# Minibinder design against AP-4-A phosphorylase

The target was AP-4-A phosphorylase from Planctomycetota, and the sequence used may cover just one domain of it. The site was a largely helical surface bordered by loops.

Target sequence: MATDPLWAPWRLEYIKDPDRPKQPKNAGCFLCQYRDQPEKDREHFVFWRGEASFAVLNRFPYNNGHVLIAPLAHKGDITELNDEELLECQQELRVMTGLLREILNAQGFNIGLNLGEVAGAGLPGHLHWHLVPRWSGDSNFMTVIGDVNVIPQSLIALDELIRAKLNALT

Starting minibinder, 65 residues: MQFFFADDDYIVMFSVLKDKDGEDEYKMNTFKRNGELIPPEDLDEEVYQRLFKKGLEIYEEEKNR

Predicted starting complex, target first:
């Protein structure tokens, strides 16, 4: 089978379990795996951890600077979040929106959730906000999915820059 | 296409845009490792040319993948 340019490793892990068997609630959840391995945060691009949530660079972005913000707890529906989880995720979205605007000169953002498989969630058991930078008049950044390749040195450098900027805020 | 790379004391954002005729147009933003943006007029010309050349090389390699 030819490789699909929209291919994502976390979607592959989910697809490998297409039936609804009784399995551990967080089996195959890359966000839980990242959460539980803080010693690998540099490798996983987890650049921030809070009291109830954490932030990670999407390794297979549609746009440069695509950030995921998720509760630490393995919860798939926004109605399952407590107030601390919900508030902290929103606070981090606010911080990262300002930071990415400064770093990337982003002119706008898409911020949102896909809840459930029908809504297009690639990991329906562990919800995560997408924060996606946008530029007007440059459709190549927004629509050229087939040309978007993972450039490891780019993610490493961006991770370093984000961390430097976050440290300056504290 | 937009990507980052690190070189010596710098982190660079290299952007490839389209001009009105559909030709590639390049833009480079340079940061210190501490995250401070360096205005283009503050970059030494030799440093600017080295960083730009590296950015272009990465773009050409990834464009052909």
């Amino acid at each position: 089978m030819a490789t699909d340019p929209l291919w994502a490793p976390w979607r592959l892990e989910y697809i490998k379990d297409p039936d609804r068997p009784k399995q551990p609630k967080n089996a195959g959840c890359f966000l839980c795996q990242y959460r539980d391995q803080p010693e690998k945060d540099r490798e996983h691009f987890v650049f921030w951890r809070g009291e109830a949530s954490f932030a990670v660079l999407n390794r297979f972005p549609y746009n440069n600077g695509h950030v995921l913000i998720a509760p630490l707890a393995h919860k798939g529906d926004i109605t399952e979040l407590n107030d601390e989880e919900l508030l902290e995720c929103q606070q981090e979205l606010r911080v990262m929106t300002g930071l990415l605007r400064e770093i990337l000169n982003a002119q706008g953002f898409n911020i949102g959730l896909n809840l459930g498989e029908v809504a297009g969630a690639g990991l329906p058991g562990h919800l995560h906000w997408h924060l996606v930078p946008r530029w007007s008049g440059d459709s190549n950044f927004m629509t050229v999915i087939g040309d978007v390749n993972v450039i490891p040195q780019s993610l490493i450098a961006l991770d370093e820059l984000i961390r430097a900027k976050l440290n300056a805020l504290t | 296409m937009q990507f980052f790379f690190a070189d010596d004391d710098y982190i660079v954002m290299f952007s490839v845009l389209k001009d009105k005729d559909g030709e590639d147009e390049y833009k480079m933003n340079t940061f210190k490792r501490n995250g401070e943006l360096i205005p283009p007029e503050d970059l030494d010309e030799e440093v600017y040319q080295r960083l730009f050349k590296k950015g272009l090389e990465i773009y050409e390699e990834e464009k052909n993948r």

All structures and changes in binding described here came from computation, with nothing measured at the bench.

In the starting model, three binder strands lay against the target's Ile103 and Leu104 and its helix carrying Ser154, Ala157, Leu158, Glu160 and Leu161. The binder also reached the target's loop residues Asn64 and Ile151. Each variant was built from the best design so far and compared with it.

## The strands facing the target

The first variant put tyrosine in place of Ile11, a residue on the binder's second strand that rested against the target's Glu160 and Leu161. This was thought to leave the binder less able to bind, and it was dropped. No bound arrangement could be modelled reliably, so it is only a guess that the long ring fitted poorly where a compact, branched side chain had sat.

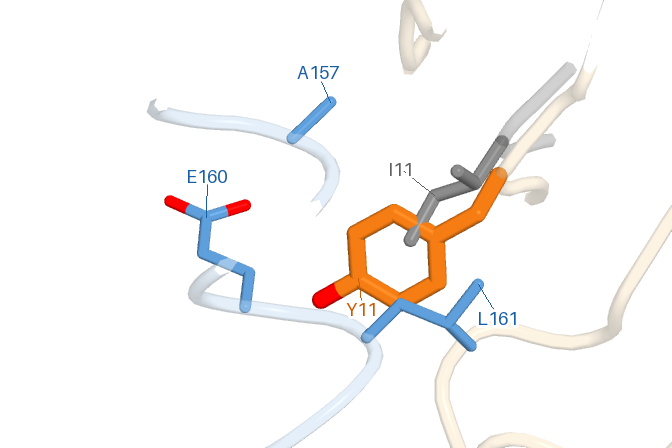
Tyrosine (orange, new) in place of the binder's Ile11 (gray, old), with target residues Ala157, Glu160 and Leu161 in blue. Each close-up shows one of several predicted models, with close polar atoms joined by dashes; the text follows the consensus of the predictions, so the two can differ.

Next came valine in place of Phe3, on the binder's first strand, where the ring leaned on the target's Ile151. The edit probably impaired binding, going by the prediction, and phenylalanine stayed. The variant's placement was uncertain, but valine may have offered too little surface to cover that isoleucine.

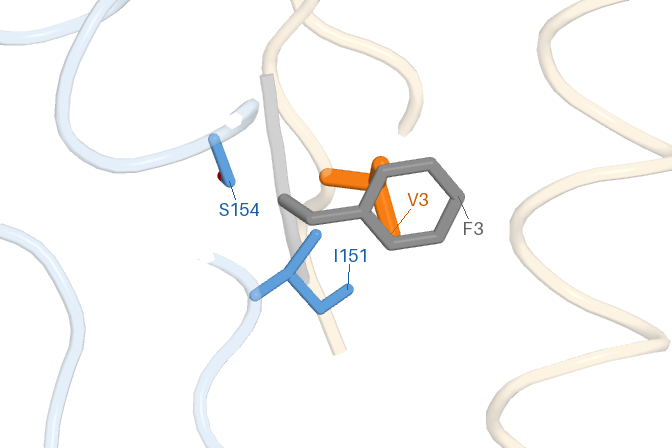
Valine in place of the binder's Phe3, with target residues Ile151 and Ser154.

On the binder's third strand, glutamine went in place of Lys27, which only grazed the target's Asn105. Once this edit was made, the binder was predicted to bind about as before, so lysine was retained. Glutamine found no lasting contact, suggesting that the original one had contributed little.

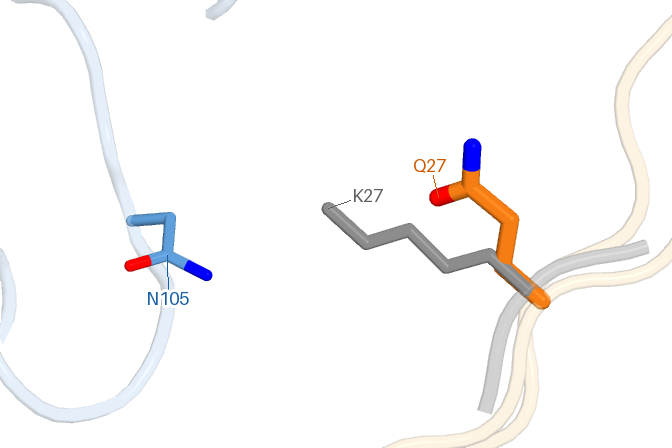
Glutamine in place of the binder's Lys27, with target residue Asn105.

Serine was then tried in place of the binder's Phe4. This first-strand residue nestled among the target's Ile103, Leu104, Ser154, Ala157, Leu158 and Leu161, and its backbone hydrogen-bonded to that serine. For this variant, predicted binding deteriorated, and the edit was discarded. No trustworthy complex emerged, though a small polar side chain would presumably leave this greasy hollow unfilled.

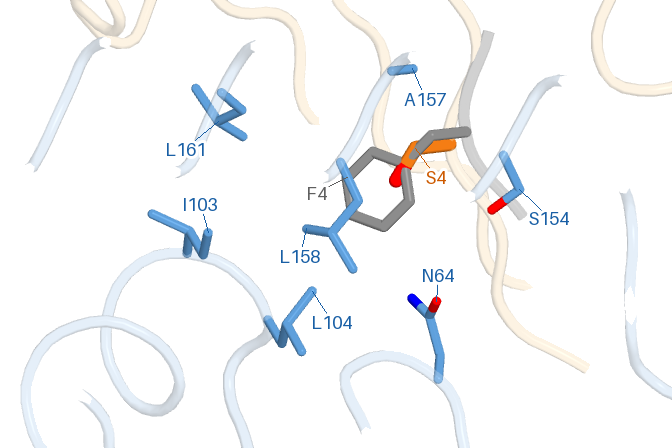
Serine in place of the binder's Phe4, with target residues Asn64, Ile103, Leu104, Ser154, Ala157, Leu158 and Leu161.

Another variant put arginine in place of the binder's Phe4, in that same hollow. With arginine, the binder was expected to bind far less tightly, and phenylalanine stayed. The binder again could not be placed with confidence. A likely difficulty was the cost of burying a charge among nonpolar side chains.

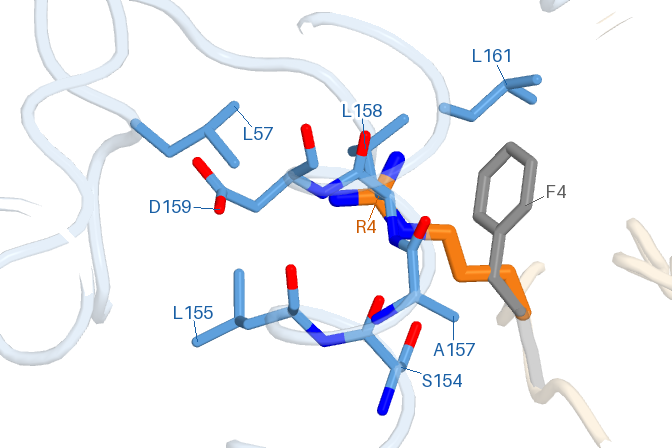
Arginine in place of the binder's Phe4, overlaid on the earlier design's pose, with target residues Leu57, Ser154, Leu155, Ala157, Leu158, Asp159 and Leu161.

## Outside the contact surface

Glutamate went in place of Asp42, a binder loop residue with no consistent target contact. The complex was predicted to form about as readily, and the edit was not kept. Glutamate preserved the charge and likewise stayed clear of the target. Elsewhere, the binder's Arg33 stopped packing against the target's Glu160, at no evident cost.

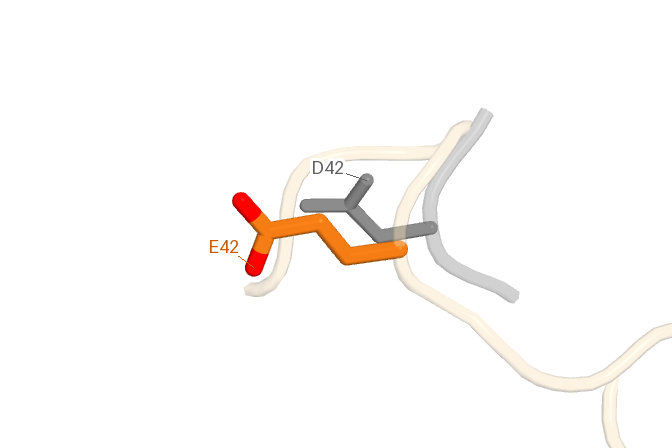
Glutamate in place of the binder's Asp42, with no target residue near enough to draw.

Isoleucine in place of Thr30 changed a position on the binder's third strand that did not engage the target. This was thought to leave the binder about as able to bind, and threonine remained. Isoleucine found no partner either, so its extra hydrophobic surface probably had nothing on the target to cover.

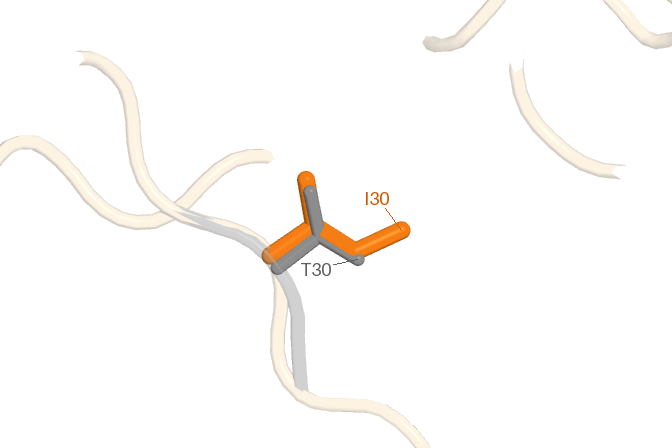
Isoleucine in place of the binder's Thr30, with no target residue near enough to draw.

## Along the target's helices

Leucine was tried in place of Ala6, on the binder's first strand, where the methyl group just brushed the target's Ala157. By the prediction, leucine probably improved binding, and this variant became the best design so far. It packed against the target's Ala157 and Glu160, and the binder's Ile11 also settled onto that alanine. The longer side chain seemed to fill space along the helix that had been left open.

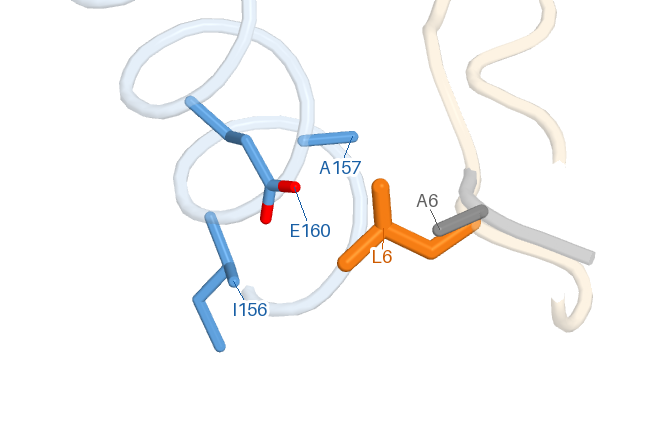
Leucine in place of the binder's Ala6, with target residues Ile156, Ala157 and Glu160.

Tryptophan then went in place of Phe31, which lay on the binder's third strand against the target's Leu161. Once it was in, the binder was computed to bind more tightly, and the edit was carried forward alongside Leu6. Tryptophan held on to the target's Leu161 and also reached its Ile103. Spanning to a second target residue plausibly explained the gain.

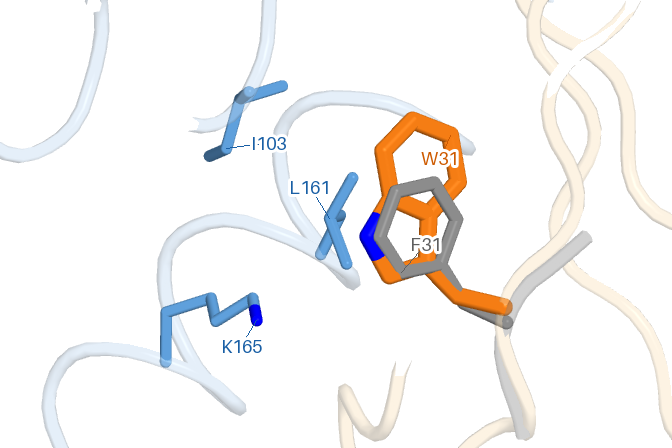
Tryptophan in place of the binder's Phe31, with target residues Ile103, Leu161 and Lys165.

Next door, arginine went in place of the binder's Lys32, which had no stable target contact. For this variant, modelled binding persisted essentially unchanged, and lysine was kept. Arginine did not engage the target either. A backbone-to-backbone hydrogen bond between the binder's Phe4 and the target's Ser154 disappeared without an apparent penalty.

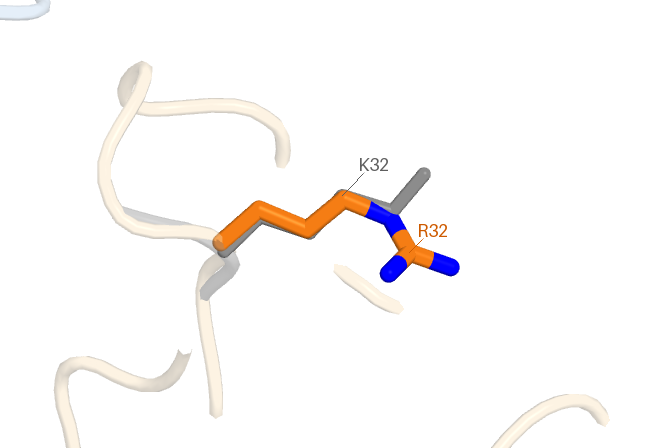
Arginine in place of the binder's Lys32, with no target residue near enough to draw.

## The first strand and its surroundings

One variant combined three binder edits: methionine in place of Gln2 on the first strand, glutamate in place of Asp8 in a loop, and glutamate in place of Lys53 on the helix. In the best design so far, Gln2 only skimmed the target's Asn64, Leu104 and Trp135, while the other two had no regular contact. With all three edits, the binder was expected to bind more tightly, and all were carried forward.

Methionine packed against those three target residues, and its backbone hydrogen-bonded to the target's Asn64. Neither glutamate engaged the target, and the backbone-to-backbone bond between the binder's Phe4 and the target's Ser154 was lost. The contacts pointed toward methionine, but this variant alone could not apportion the credit.

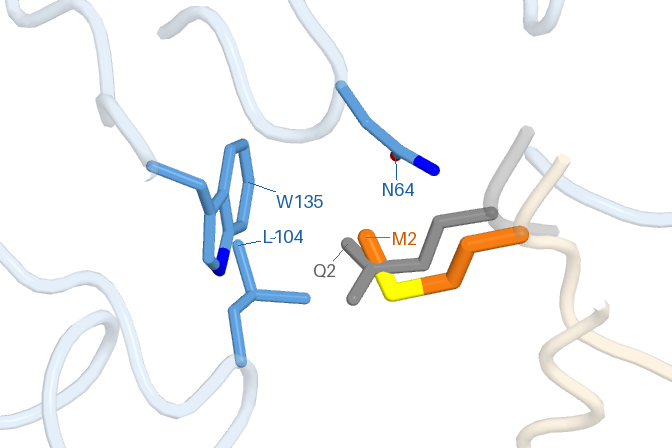
Methionine in place of the binder's Gln2, with target residues Asn64, Leu104 and Trp135.

Threonine was tried in place of the binder's Phe4, which now sat among the target's Ile103, Leu104, Ser154, Ala157 and Leu158 and still had a hydrogen bond from its backbone to that serine. The complex was predicted to form far less readily, and the edit was rejected.

Threonine hydrogen-bonded to the target's Ser154 and the backbone of its Leu158, but packed only against its Ala157. The binder's Met2 also lost its hydrogen bond, and its Ile11 came off the target's Ala157. Extra polar bonds apparently could not replace a buried ring.

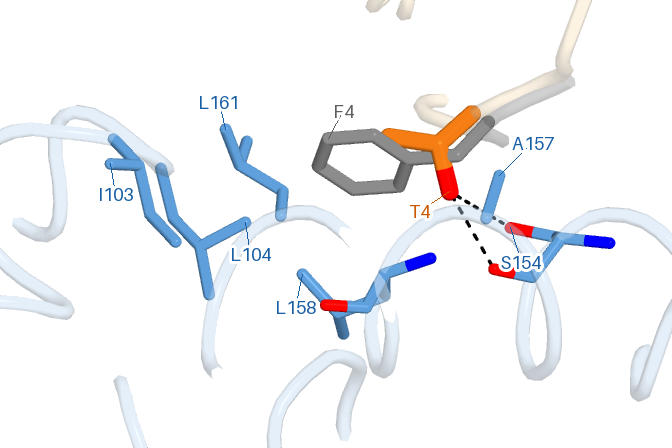
Threonine in place of the binder's Phe4, with target residues Ile103, Leu104, Ser154, Ala157, Leu158 and Leu161.

Histidine in place of the binder's Phe4 brought a different ring to the same hollow. This was thought to leave the binder far less able to bind, so phenylalanine stayed. Histidine kept the backbone bond to the target's Ser154 but packed only against its Ala157.

The binder's Met2 lost its bond to the target's Asn64 and its packing with Leu104, and the binder's Ile11 again left the target's Ala157. A new contact between the binder's Ile58 and the target's Gln153 did not compensate. The hollow seemed to need nonpolar bulk, which a smaller, polar ring could not supply.

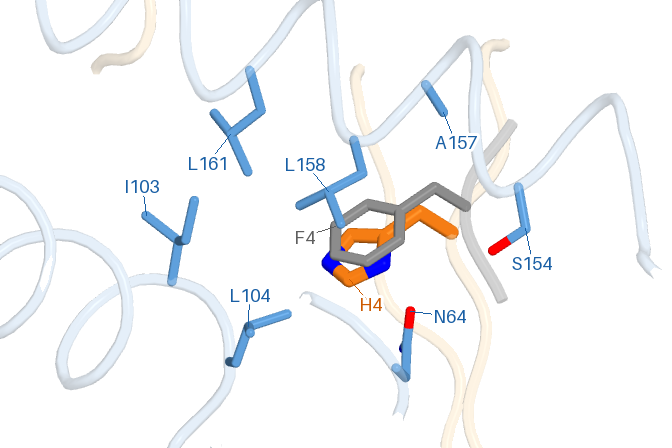
Histidine in place of the binder's Phe4, with target residues Asn64, Ile103, Leu104, Ser154, Ala157, Leu158 and Leu161.

Tryptophan went in place of the binder's Leu6, which rested on the target's Ala157 and Glu160. The prediction was that this impaired binding, and leucine remained. Tryptophan lay against the target's Gln153, Ile156 and Ala157 but gave up Glu160, while the binder's Ile11 lost its contact with that alanine. A medium-sized side chain probably fitted beside its neighbors better than a broad ring did.

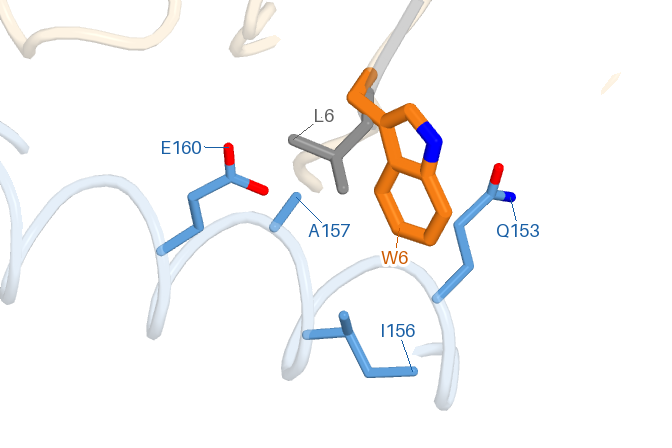
Tryptophan in place of the binder's Leu6, with target residues Gln153, Ile156, Ala157 and Glu160.

Glutamine was put back in place of the binder's Met2, which packed against the target's Asn64, Leu104 and Trp135, while both new glutamates stayed. Once this was done, the binder was predicted to bind more loosely, so methionine was retained. Glutamine made only a hydrogen bond to the target's Asn64. This isolated a contribution from methionine, most likely its flexible, nonpolar packing, though it left open whether the glutamates had helped.

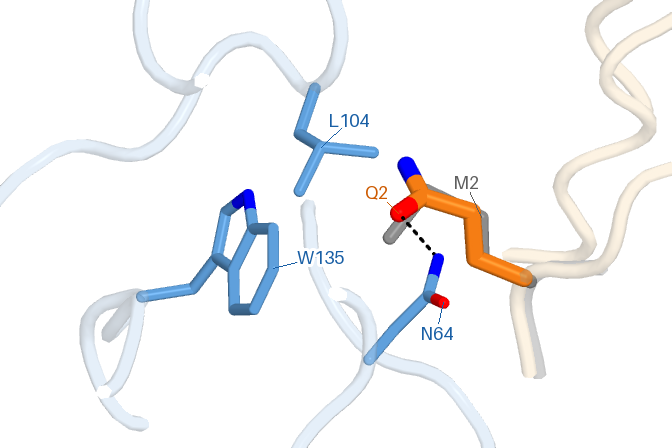
Glutamine in place of the binder's Met2, with target residues Asn64, Leu104 and Trp135.

Isoleucine was tried in place of the binder's Phe5, which lightly touched the target's Gln153 and Ala157. For this variant, computed binding deteriorated, and the edit was dropped. Isoleucine only brushed the target's Ala157. Such faint contacts did not explain the result.

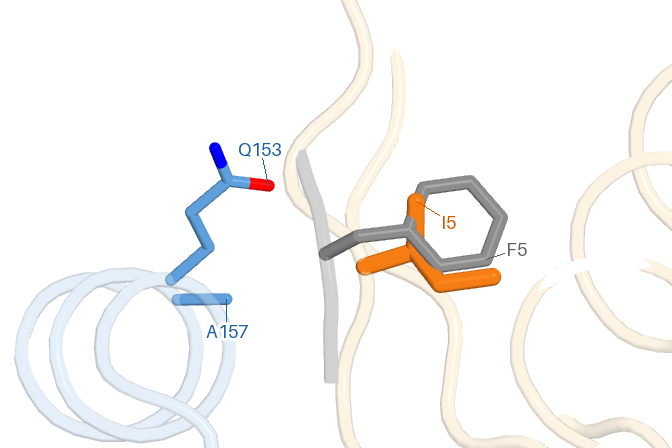
Isoleucine in place of the binder's Phe5, with target residues Gln153 and Ala157.

Leucine then went in place of the binder's Phe3, the ring resting on the target's Ile151. With leucine, the binder was expected to bind less tightly, and phenylalanine stayed. Leucine merely grazed the target's Ile151 and Ser154. The binder's Phe5 gained packing against the target's Gln153, but its Ile11 lost the target's Ala157. As with valine, a smaller aliphatic group seemed unable to match the ring's coverage.

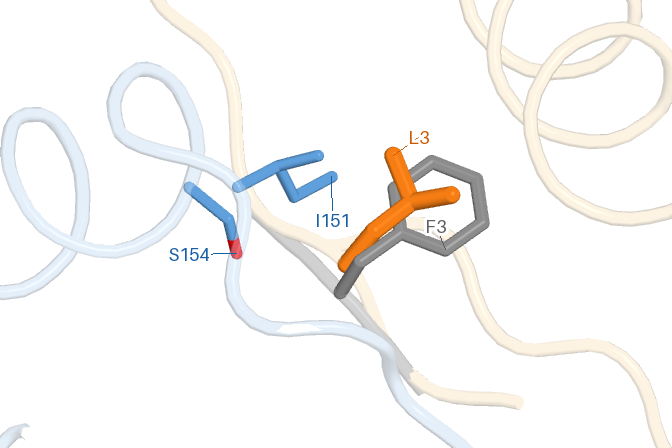
Leucine in place of the binder's Phe3, with target residues Ile151 and Ser154.

## The third strand beside the target's Leu161

Tyrosine went in place of the binder's Trp31, which spanned the target's Ile103 and Leu161. The complex was predicted to form about as readily, and tryptophan was kept. Tyrosine packed against the target's Leu161 and Lys165, apparently trading one secondary contact for another of similar worth.

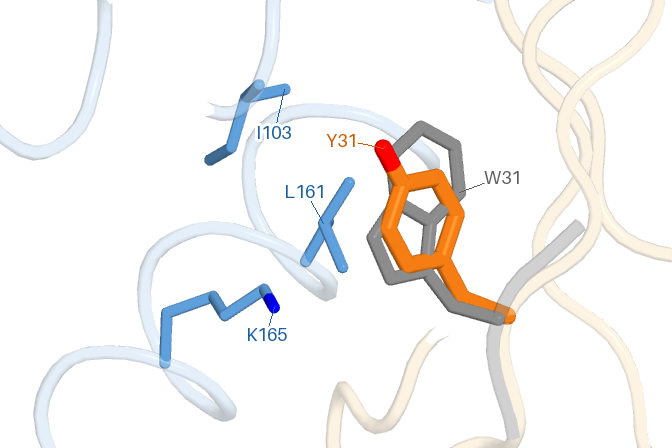
Tyrosine in place of the binder's Trp31, with target residues Ile103, Leu161 and Lys165.

## The interface as a whole

The best design overall carried Met2, Leu6, Glu8, Trp31 and Glu53 as its edits. It was predicted to bind far better than the starting design, and its interface was modelled with confidence.

Final sequence: MMFFFLDEDYIVMFSVLKDKDGEDEYKMNTWKRNGELIPPEDLDEEVYQRLFEKGLEIYEEEKNR

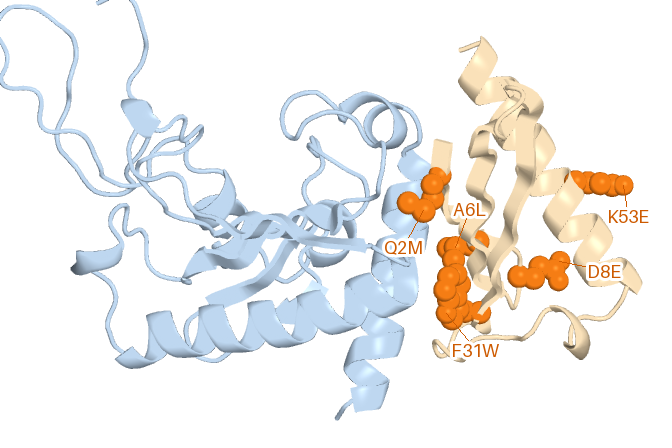
The whole final complex, with the target pale blue, the binder pale orange and the side chains that differ from the start as orange spheres.

The predictions favored a mostly nonpolar binder face centered on phenylalanine at position 4, filling the hollow between the target's Ile103, Leu104, Ala157 and Leu158. Around it, they favored methionine at position 2 against the target's Asn64, Leu104 and Trp135, phenylalanine at 3 over its Ile151, and leucine at 6 along its Ala157 and Glu160. Position 31 did best with tryptophan or tyrosine, rings that reached a second target residue besides Leu161. Isoleucine was preferred to tyrosine at 11, and phenylalanine to isoleucine at 5.

The final model also had the binder's Met13 on the target's Leu104, its Arg33 in a salt bridge with the target's Glu160, its Gly35 backbone bonded to the target's Lys165 and its Glu62 against the target's Ile151, though none of these was varied.

Above all, the predictions argued against polar or charged side chains at binder position 4. They also disfavored smaller aliphatic groups at 3 and 5 and bulky rings at 6 and 11, while single edits away from the contact surface made little difference.